A tyrosine sits on a short helix of the target, with a tryptophan beside it and a proline-containing loop just before it. This patch belongs to a Halobacterial output domain-containing protein from Halorientalis, and a helical minibinder of 74 residues is modelled against it. Every structure and every verdict on binding here is computed, not measured.

Target sequence: MEAHAPAKPVERISTRVIESIADARGVDPTELDVPLYWEIDLEALDKLCASDSDDLAVTFTYDGTTVTVQSDGHVDVGGSAEA

Starting binder: SLSKKEAKKLIEELATRHLEDFAEEYILKYFQFTASILTEIVFEELKDEGLSKKRIGMVVWKIVKEVVKELKNQ

This is the structural model for those sequences.
């Protein structure tokens, strides 16, 4: 098992990000009170990973959680913004 | 001009109606995209009512979450 979200391709990286956030919080994705699309453009996020560029990453804050998405589809969901 | 209760009911009615155009599998798998799309559709239909996209989005998000939970429990 990877230390981060699964690296397998999905149809939409935004779905993988949503699932990764929910997993980090120990809840089902429908239990999230703040939808991801309020914080970041889901189409833009999906286009990042459709790019053929290496070493691109987007880092943003979602509801007090730091999320990093790399162009290869790897998703890292940090804990609180600062420990 | 619309009251908060009237606006909520109108948003709910329009969102529920447009949800009928979505396949259940799509709603289950892509429910945040579903909510985003519904918010845009309802916002365009209600743009003359002075309702913000954020307000519409809050109502739509609740509806979509409830629908997904119901579909999962079938």
């Amino acid at each position: 098992m990877e230390a981060h979200a699964p690296a397998k391709p999905v149809e939409r990286i935004s779905t993988r990000v949503i699932e990764s956030i929910a997993d980090a919080r120990g809840v089902d994705p429908t239990e999230l009170d703040v939808p991801l699309y309020w914080e970041i453009d889901l189409e833009a996020l999906d286009k990042l990973c459709a790019s053929d560029s290496d070493d691109l990453a987007v880092t943003f804050t979602y509801d007090g959680t730091t999320v990093t998405v790399q162009s290869d589809g790897h998703v890292d969901v940090g804990g609180s913004a600062e420990a | 001009s619309l009251s908060k209760k009237e606006a909520k009911k109108l948003i709910e009615e329009l969102a529920t109606r447009h949800l009928e155009d979505f396949a259940e599998e799509y709603i289950l798998k892509y429910f945040q995209f579903t909510a985003s799309i519904l918010t845009e559709i309802v916002f365009e239909e209600l743009k003359d009512e002075g309702l913000s996209k954020k307000r519409i989005g809050m109502v739509v998000w609740k509806i979509v979450k409830e629908v997904v939970k119901e579909l999962k429990n079938q």

In the starting model, the binder's Y30 lies in a loop leading into helix 3, where F31, Q32, F33, A35 and S36 face the target. Helix 4 reaches the target's D28 to W38 stretch. Each mutant is compared with the parent sequence, meaning the best design so far, and every replacement is in the binder.

## Mutant 1: F33R

With F33R, binding is likely on par with the parent sequence. The phenylalanine rests against the target's R12, L42 and E43. Arginine keeps the L42 contact and forms a salt bridge with target D46, but it also brings a positive charge close to R12, and the binder's Q32 loses its hydrogen bond to the backbone of target Y37. Gains and losses appear to cancel, and F33 stays.

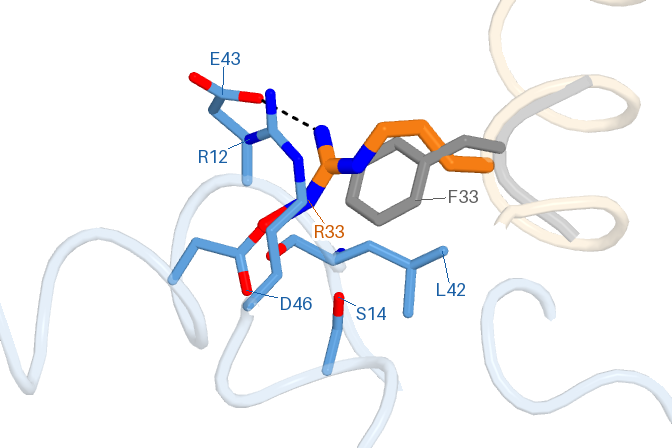
F33R beside target R12, L42, E43 and D46, with the old side chain gray, the new one orange and target residues blue. Only one of the repeated predictions is pictured each time, with dashes for its possible hydrogen bonds; a bond that most other predictions lack is treated as absent in the text.

## Mutant 2: F31Y

The predicted effect of F31Y is reduced engagement of the target. F31, on helix 3, lies against target P29 and T30, and a proline ring makes a good partner for an aromatic face. Tyrosine adds only a hydroxyl, yet the mutant has no reliable modelled position. There may be little room for a polar tip here. F31 is kept.

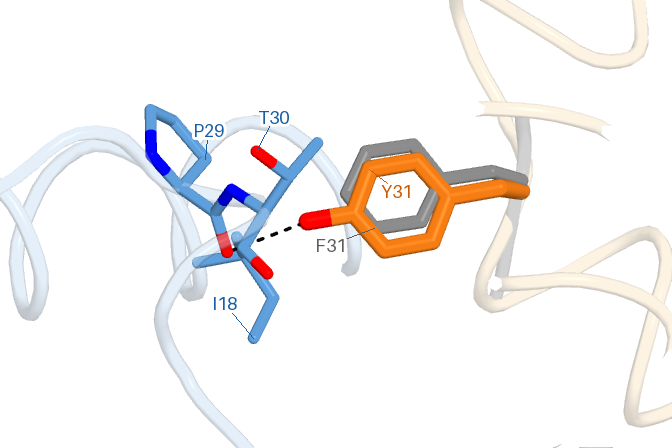
F31Y with target I18, P29 and T30.

## Mutant 3: F31R

The model estimates that F31R diminishes binding. A flexible, charged chain replaces the ring that covers target P29 and T30. The acidic D28 is nearby on the target, but the placement is too uncertain to claim a salt bridge. This spot seems to prefer a nonpolar surface, and the parent sequence stands.

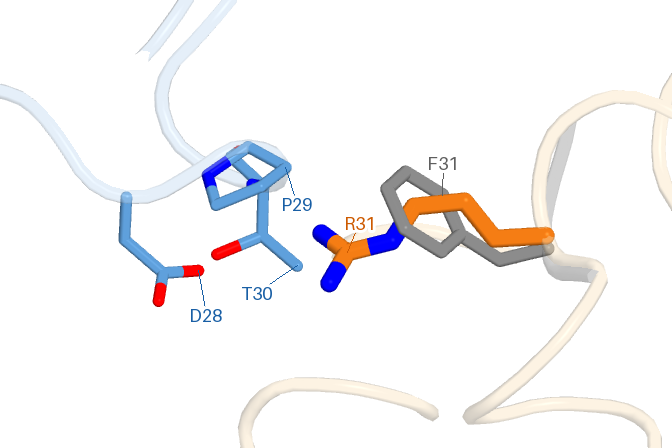
F31R, laid onto the parent's pose, near target D28, P29 and T30.

## Mutant 4: Y30L

The Y30L mutant is predicted to bind far less tightly than the parent sequence. Y30 leans from its loop onto target R12, and aromatic rings often pair well with arginine. Leucine has neither the ring nor the hydroxyl, and the model cannot place the complex with confidence. The size of the drop suggests that this loop residue matters beyond its modest contact. Y30 stays.

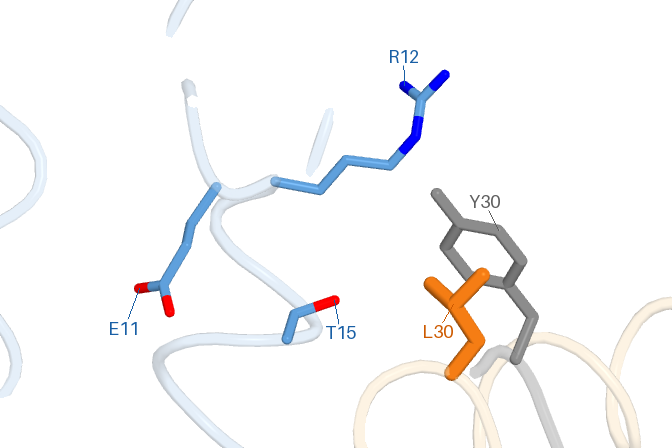
Y30L with target E11, R12 and T15.

## Mutant 5: Q32K

Q32K likely gives a much looser binder. Q32 sits among target I18, P35 and L36 and hydrogen bonds to the backbone of L36 and Y37. Lysine is longer, cannot accept a hydrogen bond and would carry a positive charge into these close quarters. No dependable arrangement emerges, so a poor fit is only an inference. The replacement is dropped.

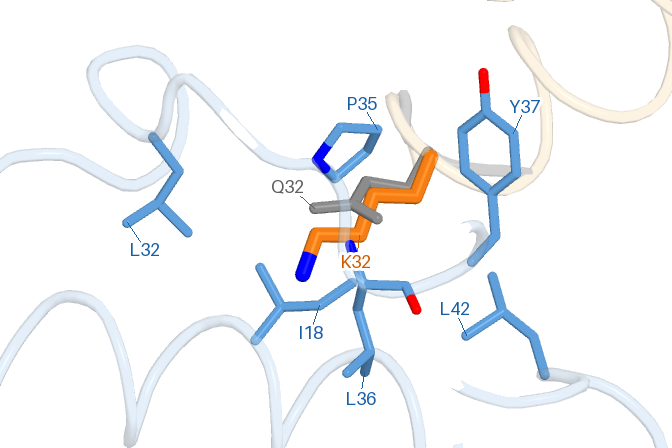
Q32K, laid onto the parent's pose, among target I18, P35, L36 and Y37.

## Mutant 6: F33I

For F33I, computed engagement falls below that of the parent sequence. The ring that spans target R12, L42 and E43 becomes a shorter, branched side chain, and the docking becomes uncertain. Since arginine is tolerated here, reach may count for more than hydrophobicity alone. F33 is retained.

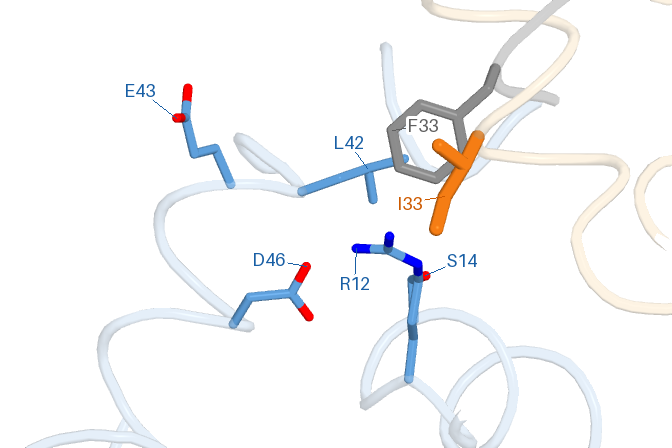
F33I with target R12, L42 and E43.

## Mutant 7: S36I

By the model's estimate, S36I weakens binding. The small serine on helix 3 sits directly against target Y37. Isoleucine could in principle add nonpolar contact, but the mutant finds no convincing pose. The helix may pass too close to the target to accept the extra bulk, and S36 remains.

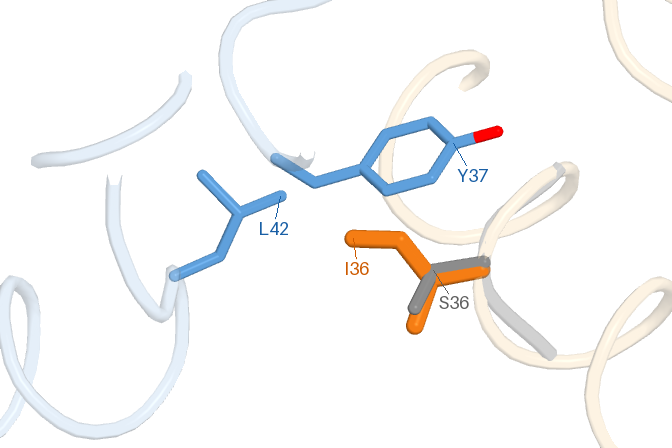
S36I, laid onto the parent's pose, beside target Y37 and L42.

## Mutant 8: Y30I

The Y30I mutant is expected to hold the target far less tightly than the parent sequence does. Like leucine, isoleucine removes the ring lying on target R12 and leaves the binder's position unresolved. A purely aliphatic side chain seems a poor match for this polar corner of the target. The parent sequence is unchanged.

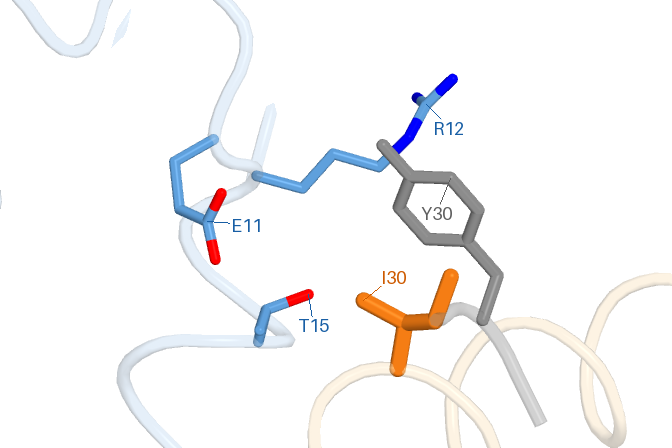
Y30I with target E11, R12 and T15.

## Mutant 9: F31I

With F31I, the binder is likely looser than the parent sequence. Isoleucine is nonpolar but lacks the flat face that F31 presents to target P29 and T30, and no trustworthy complex results. Taken with the tyrosine and arginine mutants, this suggests that the position needs both the shape and the nonpolar character of phenylalanine, which stays.

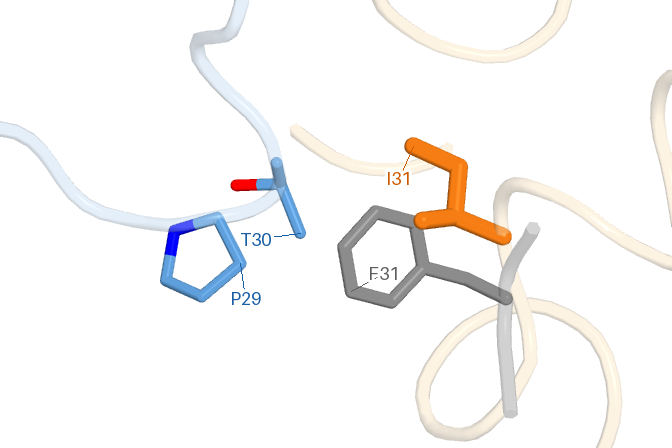
F31I with target P29 and T30.

## Mutant 10: Q32F

The predicted effect of Q32F is a large loss of engagement. Phenylalanine might seem suited to target I18, P35 and L36, but it cannot make glutamine's hydrogen bonds to the target backbone, and it is much bulkier. The model settles on no clear placement. Hydrophobic neighbours apparently do not guarantee room for a ring, and Q32 is kept.

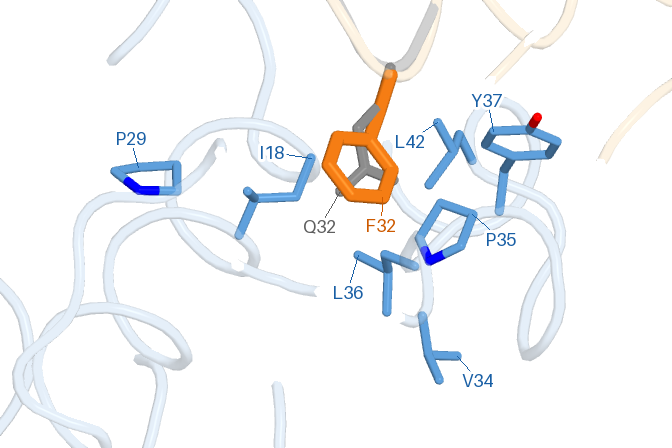
Q32F, laid onto the parent's pose, among target I18, P35, L36 and Y37.

## Mutant 11: A35M

The calculation indicates that A35M diminishes binding. A35 touches target Y37 with just a methyl group, next to the binder's S36. Methionine is much longer, and the binding geometry becomes doubtful. Even a flexible chain may hold helix 3 away from the tyrosine, so the parent sequence keeps its alanine.

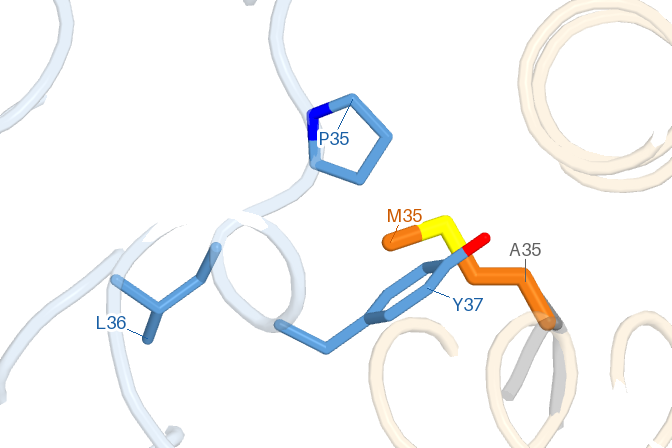
A35M with target P35, L36 and Y37.

## Mutant 12: A35L

The A35L mutant is predicted to bind less tightly than the parent sequence. Leucine suits a helix well, yet putting it where alanine meets target Y37 again leaves the pose in doubt. The results at binder positions 35 and 36 together suggest that Y37 needs small side chains facing it. A35 stays.

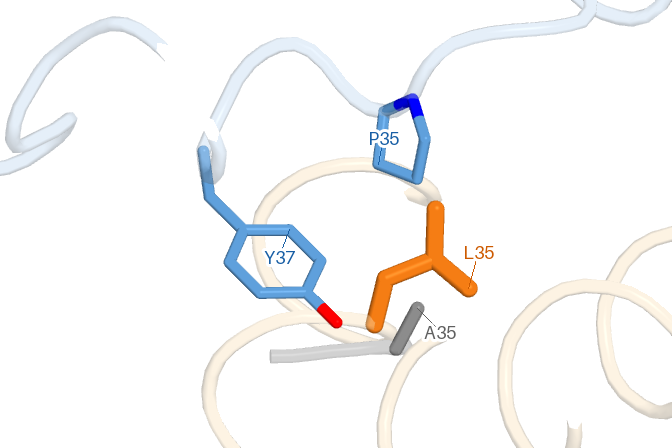
A35L with target P35 and Y37.

## Mutant 13: K65Q

K65Q likely gives a tighter binder than the parent sequence. On helix 4, K65 forms a salt bridge with target D33. Glutamine gives that up and instead hydrogen bonds to the backbone of target T30 and L32, while the binder's Q32 gains contact with target Y37.

An exposed salt bridge often contributes little, because water competes for both charges. An amide fitted to the target's main chain may fix the helix more precisely. K65Q joins the parent sequence.

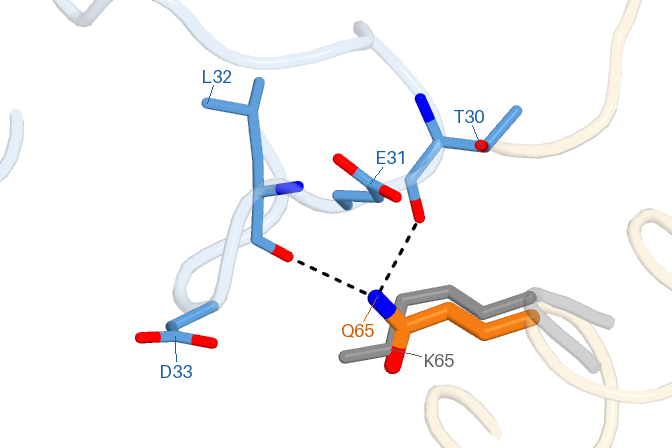
K65Q with target T30, E31, L32 and D33.

## Mutant 14: Y30N

For Y30N, predicted engagement is greatly reduced relative to the parent sequence. Asparagine keeps the tyrosine's contact with target R12 and adds hydrogen bonds to target T15 and the backbone of V10. Elsewhere, the backbone of binder K29 bonds to T15, and binder W61 bonds to the backbone of target D33.

However, the binder's Q32 loses both its packing and its hydrogen bond with target Y37, and F33 loses contact with target S14. The new bonds may come at the cost of unseating helix 3. Y30N is not carried forward from this mutant.

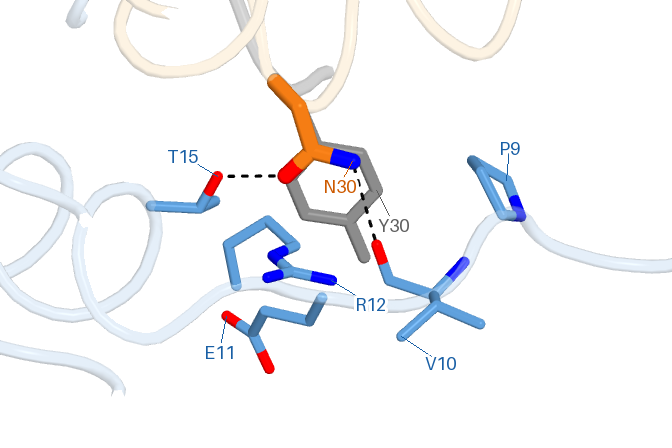
Y30N with target V10, R12 and T15, the old binder laid onto the new pose.

## Mutant 15: A23G

The model estimates that A23G sharply diminishes binding. Neither alanine nor glycine makes a lasting target contact from this binder loop. The backbone of binder G57 gains a hydrogen bond to target Y37, while Q32 loses its hold on that residue. Glycine may loosen the structure leading into helix 3, though the contacts alone do not explain so large a drop. A23 is kept.

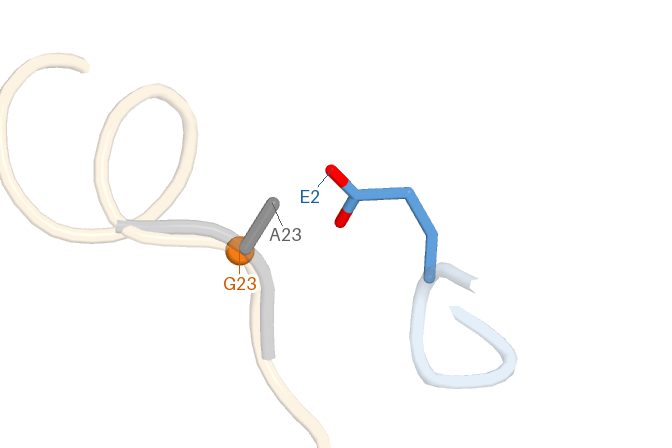
A23G with target E2, the old binder laid onto the new pose.

## Mutant 16: Y30W

The Y30W mutant is expected to bind far less tightly than the parent sequence. Tryptophan offers target R12 an aromatic face, as tyrosine does, but the model yields no credible placement. Aromatic character is evidently not enough, and the larger ring system may not fit this loop. The parent sequence keeps Y30.

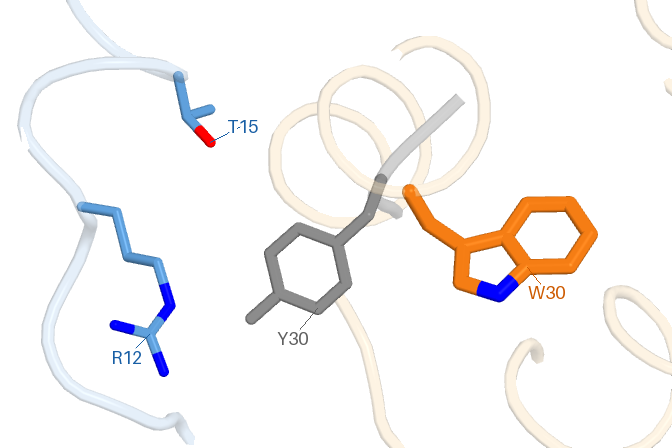
Y30W with target R12 and T15.

## Mutant 17: Q32E

With Q32E, binding is likely tighter than in the parent sequence. The side chain changes partners. Glutamine bonds to the backbone of target L36 and Y37, whereas glutamate nestles against S14, T15 and I18, hydrogen bonding to S14 and T15 and to the T15 backbone. Hydroxyls and a backbone NH near the start of a helix are classic partners for a carboxylate, which may explain the gain.

The neighbours adjust too. Binder F31 trades target T30 for I18, S36 reaches target L42, and the backbone of K54 bonds to target W38, while F33 loses contact with S14. Q32E joins K65Q in the parent sequence.

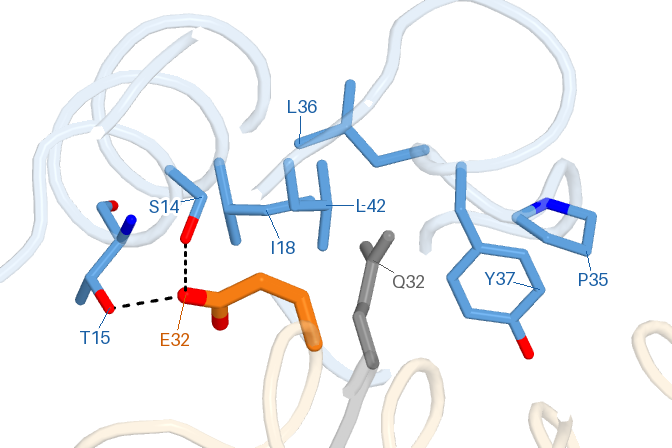
Q32E with target S14, T15, I18, L36 and Y37.

## Mutant 18: Y30N with E32 present

On this parent sequence, Y30N is predicted to improve engagement. Where tyrosine rests on target R12, asparagine only grazes R12 and T15. The backbone of binder K29 gains a hydrogen bond to T15, and E32 loses its contact with target I18.

The K29 bond also appears in mutant 14, so it cannot by itself explain the reversal. The two mutants differ only at position 32. Plausibly, a smaller residue at 30 lets the loop approach T15, a shift that disturbs Q32 at Y37 but suits E32, which already binds T15. Y30N is carried forward.

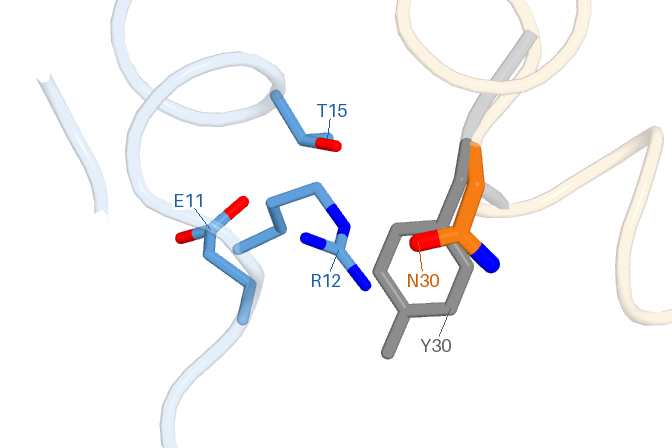
Y30N in the binder carrying E32, with target E11, R12 and T15.

## What the target wants from a binder

The best design overall is Y30N/Q32E/K65Q. It has a confidently modelled interface and is predicted to bind far better than the starting binder.

Final binder: SLSKKEAKKLIEELATRHLEDFAEEYILKNFEFTASILTEIVFEELKDEGLSKKRIGMVVWKIVQEVVKELKNQ

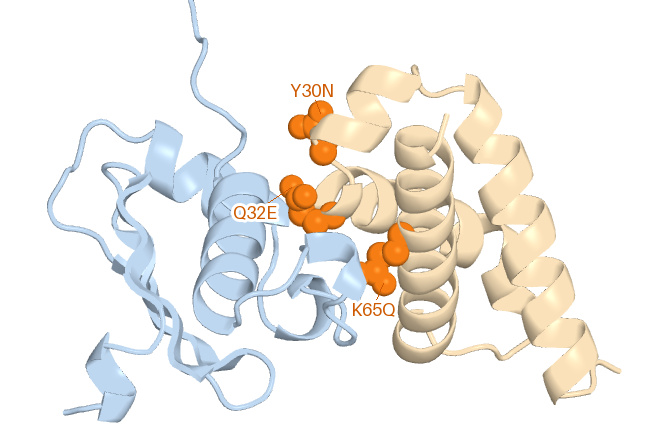
The whole final complex, with the target pale blue, the binder pale orange and the side chains that differ from the start as orange spheres.

On helix 3, the predictions favor a carboxylate at binder position 32, bonded to target S14 and T15, with a phenylalanine on either side. F31 covers target I18 and P29, and F33 spans R12, L42 and E43, where arginine is a tolerated alternative. Positions 35 and 36 do best small, close against target Y37, which also hydrogen bonds to binder T39. Position 30 depends on its context: tyrosine is favored with Q32, and asparagine with E32.

On helix 4, the predictions favor glutamine over lysine at position 65, where it bonds to the backbone of target P29, T30 and L32. In the final model, binder W61 lies across target I18 and V34 to Y37, M58 meets P35 and W38, and K69 and K72 pair with E31 and D28. These four binder positions are not varied here, so their importance is inferred from contacts alone.

The predictions argue against bulk at 35 and 36, lysine or phenylalanine at 32, and tyrosine, arginine or isoleucine at 31. They also disfavor isoleucine at 33, glycine at 23 and, at least alongside Q32, large hydrophobic replacements at 30. Overall, they favor keeping the existing nonpolar fit and adding well-placed hydrogen bonds to the target's hydroxyls and backbone.